The surface we are looking at belongs to an Abi family protein from Flavobacteriales, possibly just one domain of it. It combines a helical face, where leucines lie among aspartates, with a short helical stretch and loops bearing aromatic and acidic side chains. Across it lies a 64-residue minibinder with two helices. None of these binders has been made or tested, so every structure and binding effect here is a prediction.

The target sequence: MADTFTSIENQITKLIDRGMFFDLENDKIKEILLDIGYYRLGFYWYPFEIDENHNFVEGTKISTVIDLYYLDVDLRYLLIKYINRLELNFRTNLIYWVSMHYNNNSIWYTDPAIMSEEYLKDIKSHYNNNFKKKNIQICKHHQKYPEDKYAPCWKTFEYYTFGSIVKVYPLCILITKE

The starting binder: SLHELARRARKLGDAVEEARDNLRRATGGRPDTSPHALSRDRLLPFLRSLAVTLQRAGEAEDRQ

Predicted complex (target, then binder):
């Protein structure tokens, strides 16, 4: 149980003893250790350790470790933002351009003239099991329009995974060539 | 901003490169295959590539 707890002051002492240069005021470092955590920050000083005794390479600054941590945090946020924007933009454009091309067919994603046989092989059971029975909004559509076998693409595709949407992409290429 | 993130990635890449160089001078250039050396050897090219990528993304945003 020797590693279950150590004070902020002892954490700082351990880092100094290992050769970390503290180029920030102690109060600031204490604040950061409380906010981030010694263990988590350790992932970011690991590249600056020499050996299994955890001594730091000469010239290793605490500010460098902190900068690496916050770069990682900011990069994760940026990546999530762009991935979400790409997914939404691709989904919206796919639905718009394919629906515009097949403007009299709101269920084109079920049409064997448009979609591959491999995709359509299990579409009825997949739709019934994953959307009609399990998705509240698709279920509400069929309650309002009980004769529809499938919801319009703009409803169903809201609940497709990004991977599923990408599989429709070849149709988008064919349509944009028109 | 993407330009500021690129600058931060370049600065960190410089710091990792300096650490690698300081260690090589201290050991007379001996090969280091430890997990710590491997972590440095992977981190440096990542930061270099990241800085270039972010700089290009920032330039693309500027042209909009």
């Amino acid at each position: 149980m020797a590693d279950t707890f150590t004070s902020i002051e002892n954490q700082i002492t351990k880092l100094i003893d290992r050769g970390m240069f503290f180029d920030l005021e102690n109060d600031k470092i204490k604040e950061i250790l409380l906010d981030i955590g010694y263990y988590r920050l350790g992932f970011y000083w690991y590249p600056f350790e020499i050996d299994e005794n955890h001594n730091f390479v000469e010239g290793t600054k605490i500010s460098t470790v902190i900068d690496l941590y916050y770069l990682d945090v900011d990069l994760r946020y940026l990546l999530i933002k762009y991935i979400n924007r790409l997914e939404l933009n691709f989904r919206t454009n796919l639905i718009y351009w394919v629906s515009m091309h097949y403007n009299n067919n709101s269920i084109w994603y079920t049409d064997p003239a448009i979609m591959s046989e491999e995709y359509l092989k299990d579409i009825k059971s997949h739709y019934n099991n994953n959307f009609k029975k399990k998705n509240i909004q698709i279920c509400k559509h069929h309650q309002k329009y009980p004769e529809d076998k499938y919801a319009p693409c703009w409803k169903t595709f809201e609940y497709y995974t990004f991977g599923s949407i990408v599989k429709v992409y070849p149709l988008c290429i064919l349509i944009t060539k028109e | 901003s993407l330009h500021e993130l690129a600058r931060r990635a370049r600065k960190l890449g410089d710091a990792v490169e300096e650490a690698r160089d300081n260690l090589r001078r201290a050991t007379g250039g001996r090969p280091d295959t430890s997990p710590h050396a491997l972590s440095r050897d992977r981190l440096l090219p990542f930061l270099r590539s990241l800085a270039v990528t972010l700089q290009r993304a920032g330039e693309a945003e500027d042209r909009q």

On the binder's first helix, Leu12 nestles among the target's Thr64, Asp67, Leu68 and Leu71, while Arg8 and Lys11 form salt bridges to target Asp74 and Asp67. From the second helix, His36 and Arg40 hydrogen-bond to the target backbone between Tyr46 and Glu49. Every change that follows is in the binder, and each variant is built from the best design so far and compared with it.

Predicted binding by the Arg8Lys/Ala19Val/Arg40Pro variant trails far behind that of the starting design. No reliable complex emerges, so we have only the old contacts to reason from. Arg8 pairs with target Asp74, Ala19 rests against target Phe48 and Val57, and Arg40 hydrogen-bonds to the backbone of target Pro47 and Glu49. Proline cannot donate those bonds and tends to bend a helix, which makes it a plausible culprit among the three.

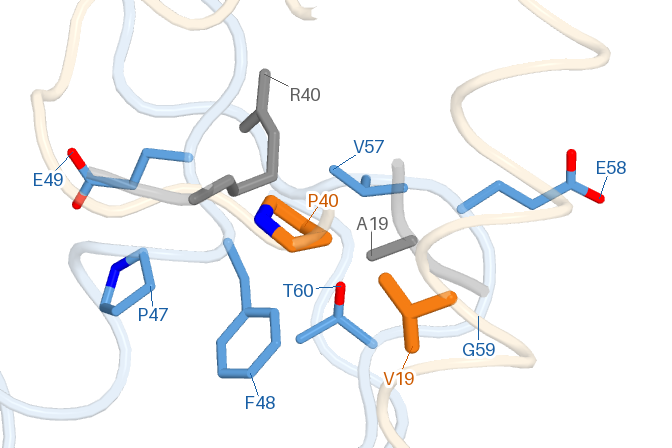
Ala19Val and Arg40Pro near target Pro47, Phe48, Glu49 and Val57, with old side chains gray, new ones orange and target residues blue. In every panel, a dashed line is a polar contact in that particular model; some don't hold up in repeat predictions, and the text doesn't count them.

With Leu2Trp/Leu12Tyr/Arg40Asn, affinity will probably fall steeply. Again the binder cannot be placed with confidence. Two large aromatics replace leucines, one against target Leu78 and one in the site around target Leu68 and Leu71, where they may not fit. Asparagine may also be too short to reach Arg40's backbone partners.

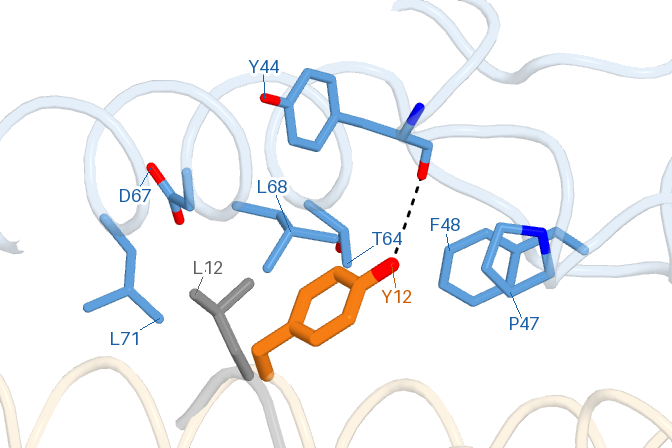
Leu12Tyr among target Phe48, Thr64, Asp67, Leu68 and Leu71.

All told, the Leu54Val variant is predicted to bind far more weakly. Leu54, on the second helix, only grazes target Leu78, so its contacts hardly explain why the complex becomes uncertain. Valine is shorter and less comfortable in a helix, and perhaps the binder's own fold suffers.

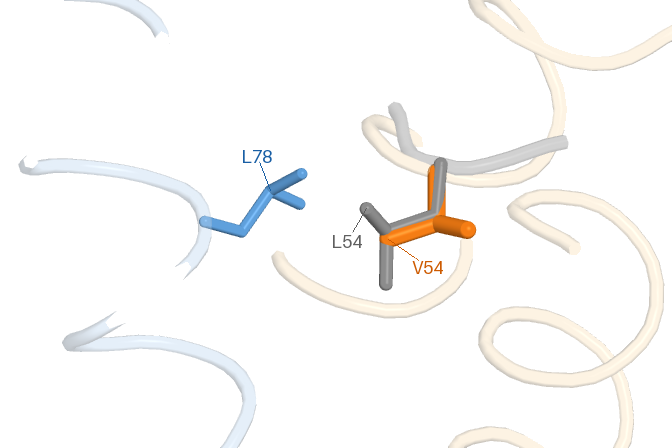
Leu54Val beside target Leu78, with the variant laid onto the earlier design's pose.

For Val16Ile/His36Asn/Arg40Val, modelled binding is greatly diminished. There is no dependable structure to inspect. Isoleucine adds bulk where Val16 meets target Phe48, asparagine removes the ring lying against target Tyr46, and valine cannot make Arg40's hydrogen bonds. Any of these could contribute.

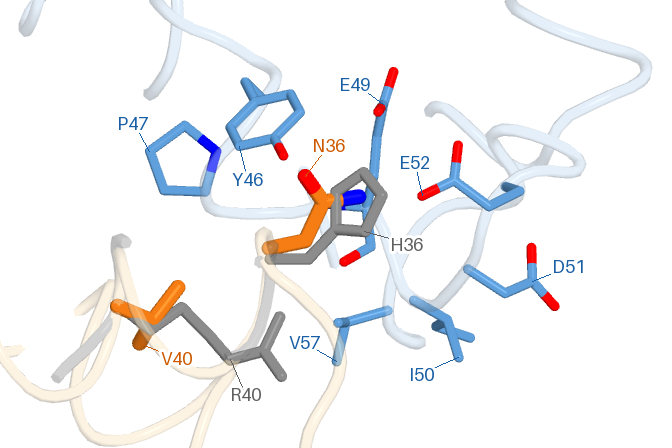
His36Asn and Arg40Val near target Tyr46, Pro47, Glu49 and Asp51, with the variant laid onto the earlier design's pose.

The predicted consequence of His36Arg is stronger binding. Like histidine, arginine lies against target Tyr46, Glu49 and Asp51 and keeps a hydrogen bond with Tyr46. It adds a salt bridge to Glu49 and a hydrogen bond to the backbone of Asp51. A long, positive side chain seems well suited to this acidic loop, and the variant becomes the best design so far.

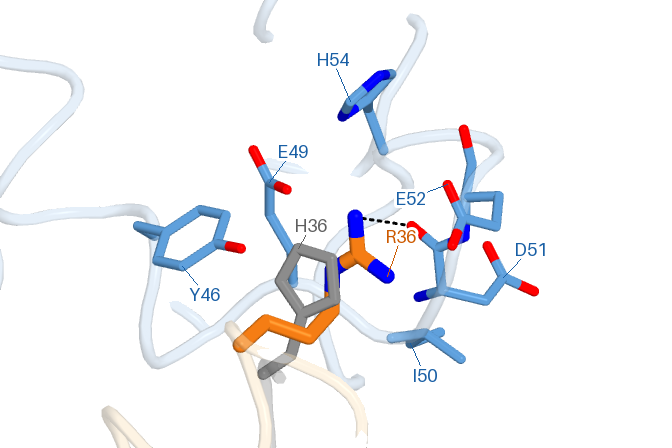
His36Arg beside target Tyr46, Glu49 and Asp51.

Computed binding by the Leu23His/Arg36His/Pro45Ala variant surpasses that of the best design so far. Notice that it gives up the salt bridge and hydrogen bonds of Arg36, although the restored histidine still touches target Tyr46, Glu49 and Asp51. On the first helix, His23 keeps leucine's contact with target Ile50 and also reaches Val57. Position 45 makes no lasting target contact with either residue, but replacing proline may steady the second helix. We cannot divide the credit, and all three changes go forward.

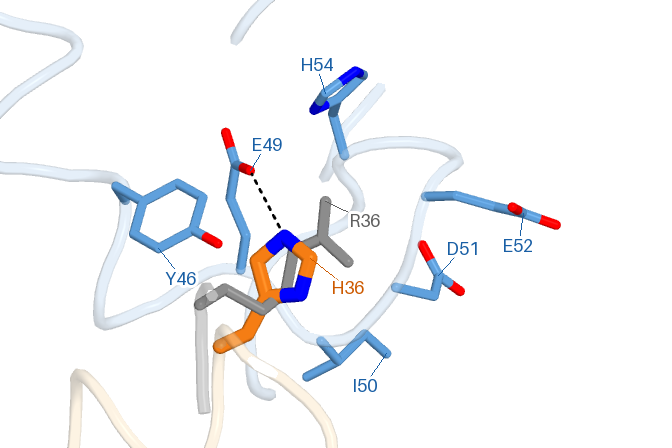
Arg36His beside target Tyr46, Glu49 and Asp51.

With Ala19Ile/Ser34Arg/Ser39Ala, affinity will probably stay about where it is. Ile19 meets the same target residues as alanine, Phe48 and Val57. In the binder's loop, Ser34 only brushed target Ile50, whereas Arg34 forms a salt bridge with Asp51. Ala39 keeps target Tyr46 and adds Pro47. These extra contacts bring no clear gain, perhaps because an exposed salt bridge competes with water, and the changes are not kept.

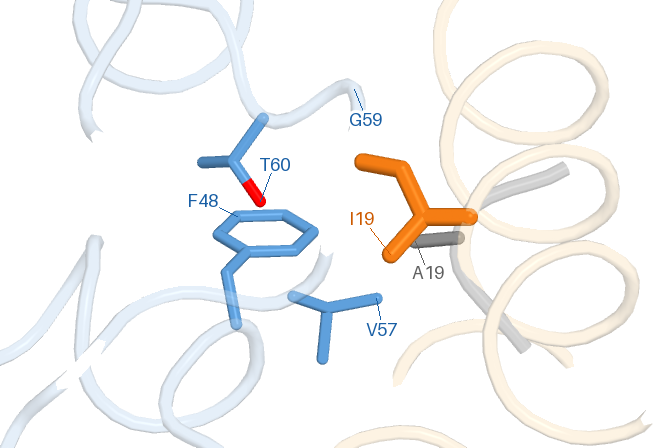
Ala19Ile near target Phe48 and Val57.

On balance, the Leu5Met/Asp21Glu/Arg40Lys variant is expected to bind more strongly. On the first helix, Leu5 only skimmed the target, but flexible Met5 settles against target Asp74, Leu75 and Leu78. Lys40 retains the hydrogen bonds to the backbone of target Pro47 and Glu49 and adds contact with Phe48 and Val57, while binder Ala19 and His23 lose touch with Val57. Position 21 stays clear of the target. Closer packing at 5, at 40 or at both may explain the gain, and this is now the best design so far.

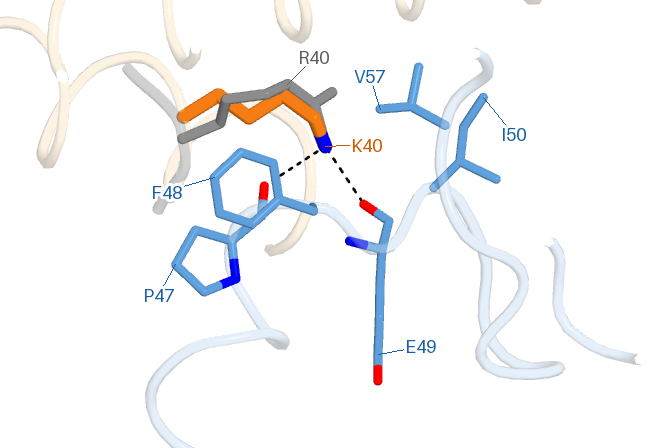
Arg40Lys among target Pro47, Phe48, Glu49 and Val57.

For Ala9Leu/Leu12Phe/Ser39Ala, predicted binding is sharply reduced. The complex cannot be modelled with confidence. Ala39, which replaces the serine against target Tyr46, appeared earlier in a variant that held its ground, so suspicion falls on the other two. Both enlarge side chains near target Leu71, and together they may overcrowd the space.

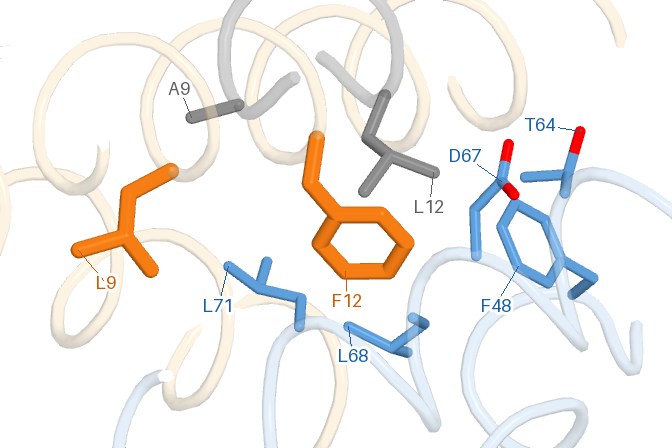
Leu12Phe and Ala9Leu near target Thr64, Asp67, Leu68 and Leu71.

The expected consequence of Ala19Gly/His23Arg/Leu47Val is much weaker binding. No clear arrangement is found. Glycine removes the methyl group against target Phe48, arginine puts a charge beside hydrophobic target Ile50, and valine shortens a second-helix leucine at the edge of target Leu71. Glycine and valine may also loosen the helices.

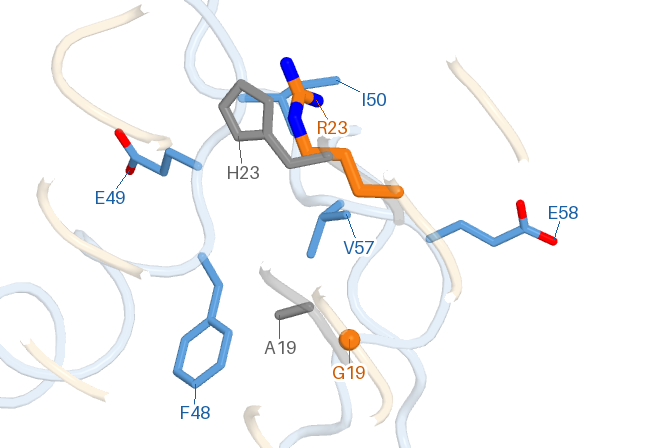
His23Arg and Ala19Gly near target Phe48, Ile50 and Val57.

Modelled binding by the Leu12Met/Ala19Ile/Lys40Tyr variant falls well short of the best design so far. Here we do have a structure. Met12 keeps target Asp67, Leu68 and Leu71 but loses Thr64. Tyr40 merely brushes target Pro47 and Val57, without lysine's backbone hydrogen bonds, and binder Asn22 loses its bond to the backbone of target Glu58. Ile19 and His23 reach target Val57 and Met5 gains target Leu71, yet this added packing apparently cannot make up for the losses.

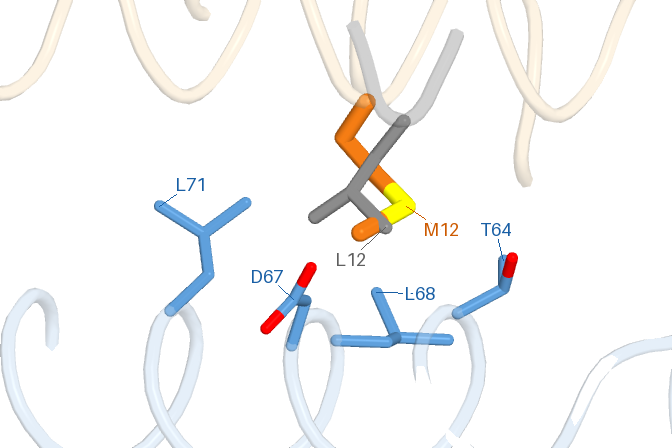
Leu12Met among target Thr64, Asp67, Leu68 and Leu71.

With Leu12Lys, affinity will probably drop a long way. This single change leaves no trustworthy complex. Lysine might seem a good partner for target Asp67, but the site is also lined by target Leu68 and Leu71. The likely cost is burying a charge where a branched hydrocarbon fitted.

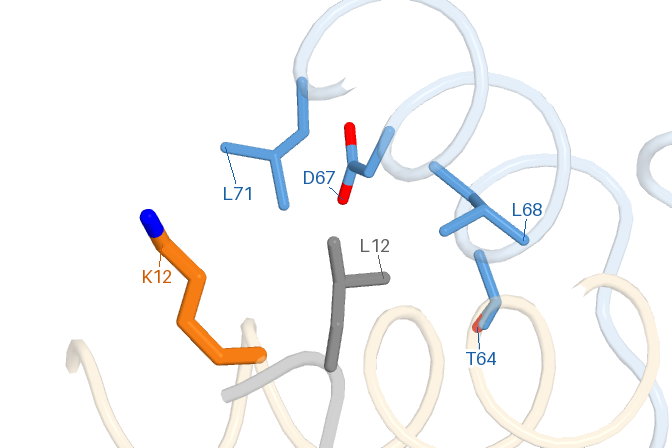
Leu12Lys among target Thr64, Asp67, Leu68 and Leu71, with the variant laid onto the earlier design's pose.

Overall, the Glu61Gln variant is computed to bind much more weakly. Glu61, near the end of the second helix, lightly touches target Tyr82. With glutamine the binder shifts, and the residue grazes target Trp97 instead. Binder Leu12 loses target Thr64, and binder His36 loses the contact with target Ile50 and the hydrogen bond to the Asp51 backbone that it has in the best design so far. The local contacts do not explain why removing this charge has so wide an effect.

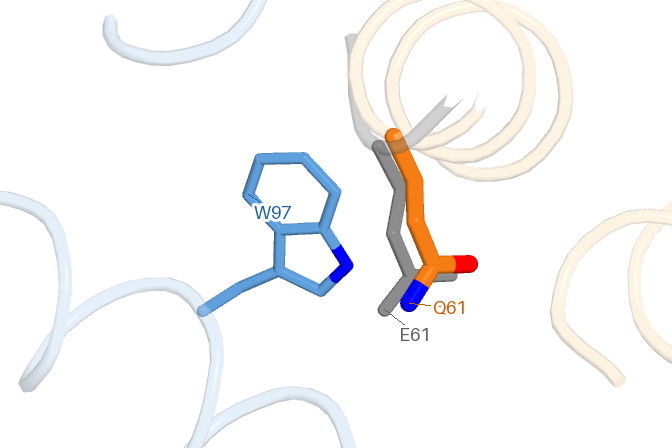
Glu61Gln near target Trp97, with the old binder laid onto the new pose.

For Leu47Pro, predicted binding is severely weakened. Leu47 makes only glancing contact with target Leu71, yet without it the binder finds no convincing position. Proline probably disrupts the second helix. Valine here was also part of a much weaker variant, which would fit a structural role for this leucine.

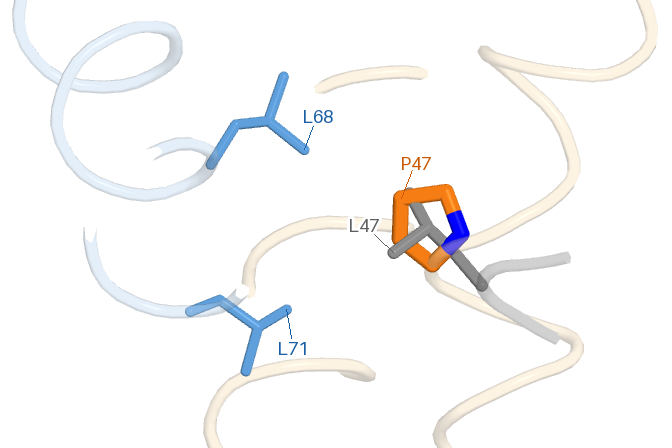
Leu47Pro near target Leu68 and Leu71.

The modelled consequence of Ala9Trp/Pro35Met/His36Gly is a large loss of binding. The complex is too uncertain to read. Tryptophan brings great bulk where alanine just reached target Leu71, and methionine replaces a proline on the fringe of target Tyr46. Glycine removes the side chain spanning target Tyr46, Glu49, Ile50 and Asp51. Crowding at one site and a gap at another could both matter.

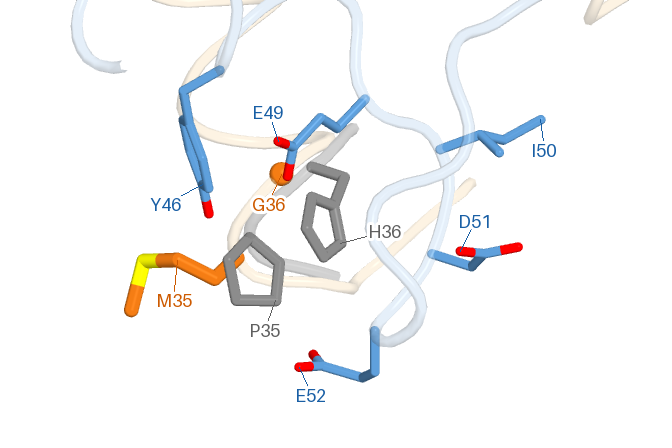
His36Gly and Pro35Met near target Tyr46, Glu49, Ile50 and Asp51, with the variant laid onto the earlier design's pose.

Predicted binding by the Met5Val/Ala19Tyr/Lys40Leu variant lags far behind that of the best design so far. Tyr19 actually gains contacts, reaching beyond target Phe48 to Gly59 and Thr60 and hydrogen-bonding to Thr64 and the backbone of Lys61. But the binder shifts. Val5 retains only target Leu78, and Leu40 only target Phe48, with no backbone hydrogen bonds. Binder Asn22 and Ser39 also let go of target Glu58 and Tyr46. One well-connected new residue does not seem to offset losses across the interface.

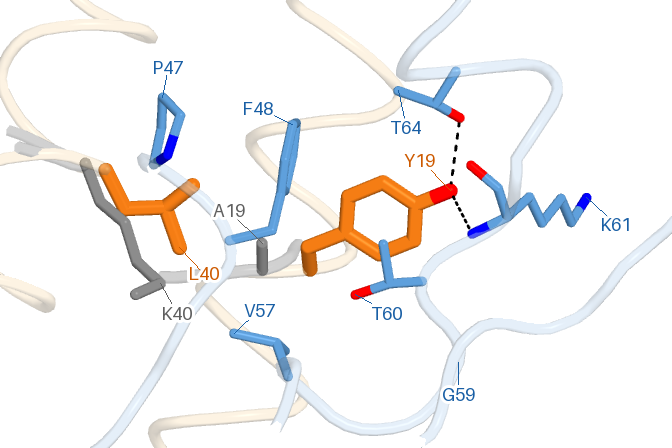
Ala19Tyr and Lys40Leu near target Pro47, Phe48, Gly59, Thr60, Lys61 and Thr64.

With Val16Met/Ala19Tyr/His36Met, affinity will probably decline steeply. No credible complex is obtained. Two larger side chains now face target Phe48 and may compete for room, while methionine lacks histidine's polar ring for the loop at target Asp51. We cannot separate these effects.

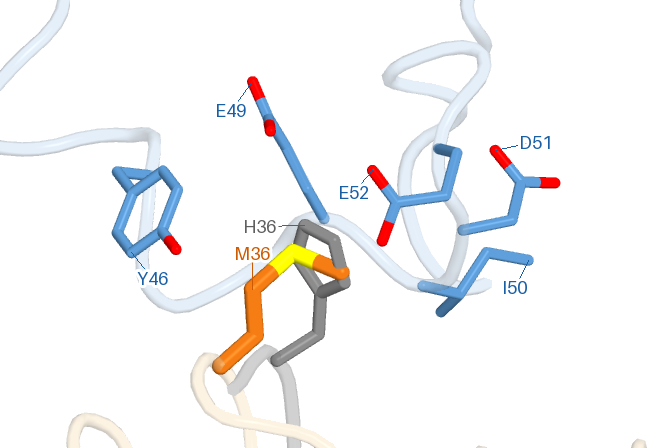
His36Met beside target Tyr46, Glu49, Ile50 and Asp51.

The best design overall therefore carries Leu5Met/Asp21Glu/Leu23His/Arg40Lys/Pro45Ala, with position 36 back at histidine. It is predicted to bind far better than the starting design, and its interface is modelled with confidence.

Its sequence: SLHEMARRARKLGDAVEEARENHRRATGGRPDTSPHALSKDRLLAFLRSLAVTLQRAGEAEDRQ

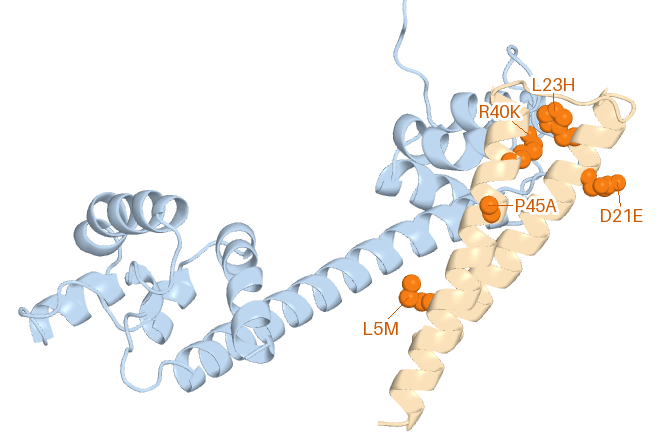
The whole final complex, with the target pale blue, the binder pale orange and the side chains that differ from the start as orange spheres.

So what does this target want from a binder? Along its helical face, the predictions favor aliphatic side chains: leucine at binder position 12 against target Leu68 and Leu71, and Leu2, Met5, Leu43 and Leu50 along target Leu68, Leu75 and Leu78. Binder Arg8 supplies a positive partner for target Asp74. Target Phe48 is covered by binder Val16 and Ala19, with isoleucine apparently tolerated at 19, while binder His23 meets target Ile50 and Asn22 bonds to the backbone of target Glu58.

From target Tyr46 to Asp51, the predictions favor hydrogen-bond donors. That means histidine or arginine at binder position 36, and a long, positive side chain at 40, lysine in the best design, to reach the backbone of target Pro47 and Glu49.

They argue against lysine at binder position 12, proline at 47, valine at 54 and glutamine at 61, each costly on its own, even though the original residues at the last three scarcely meet the target. More tentatively, because these changes came in groups, they disfavor bulky residues at 9, aromatics at 12, and anything at 40 that gives up the hydrogen bonds to the target's backbone.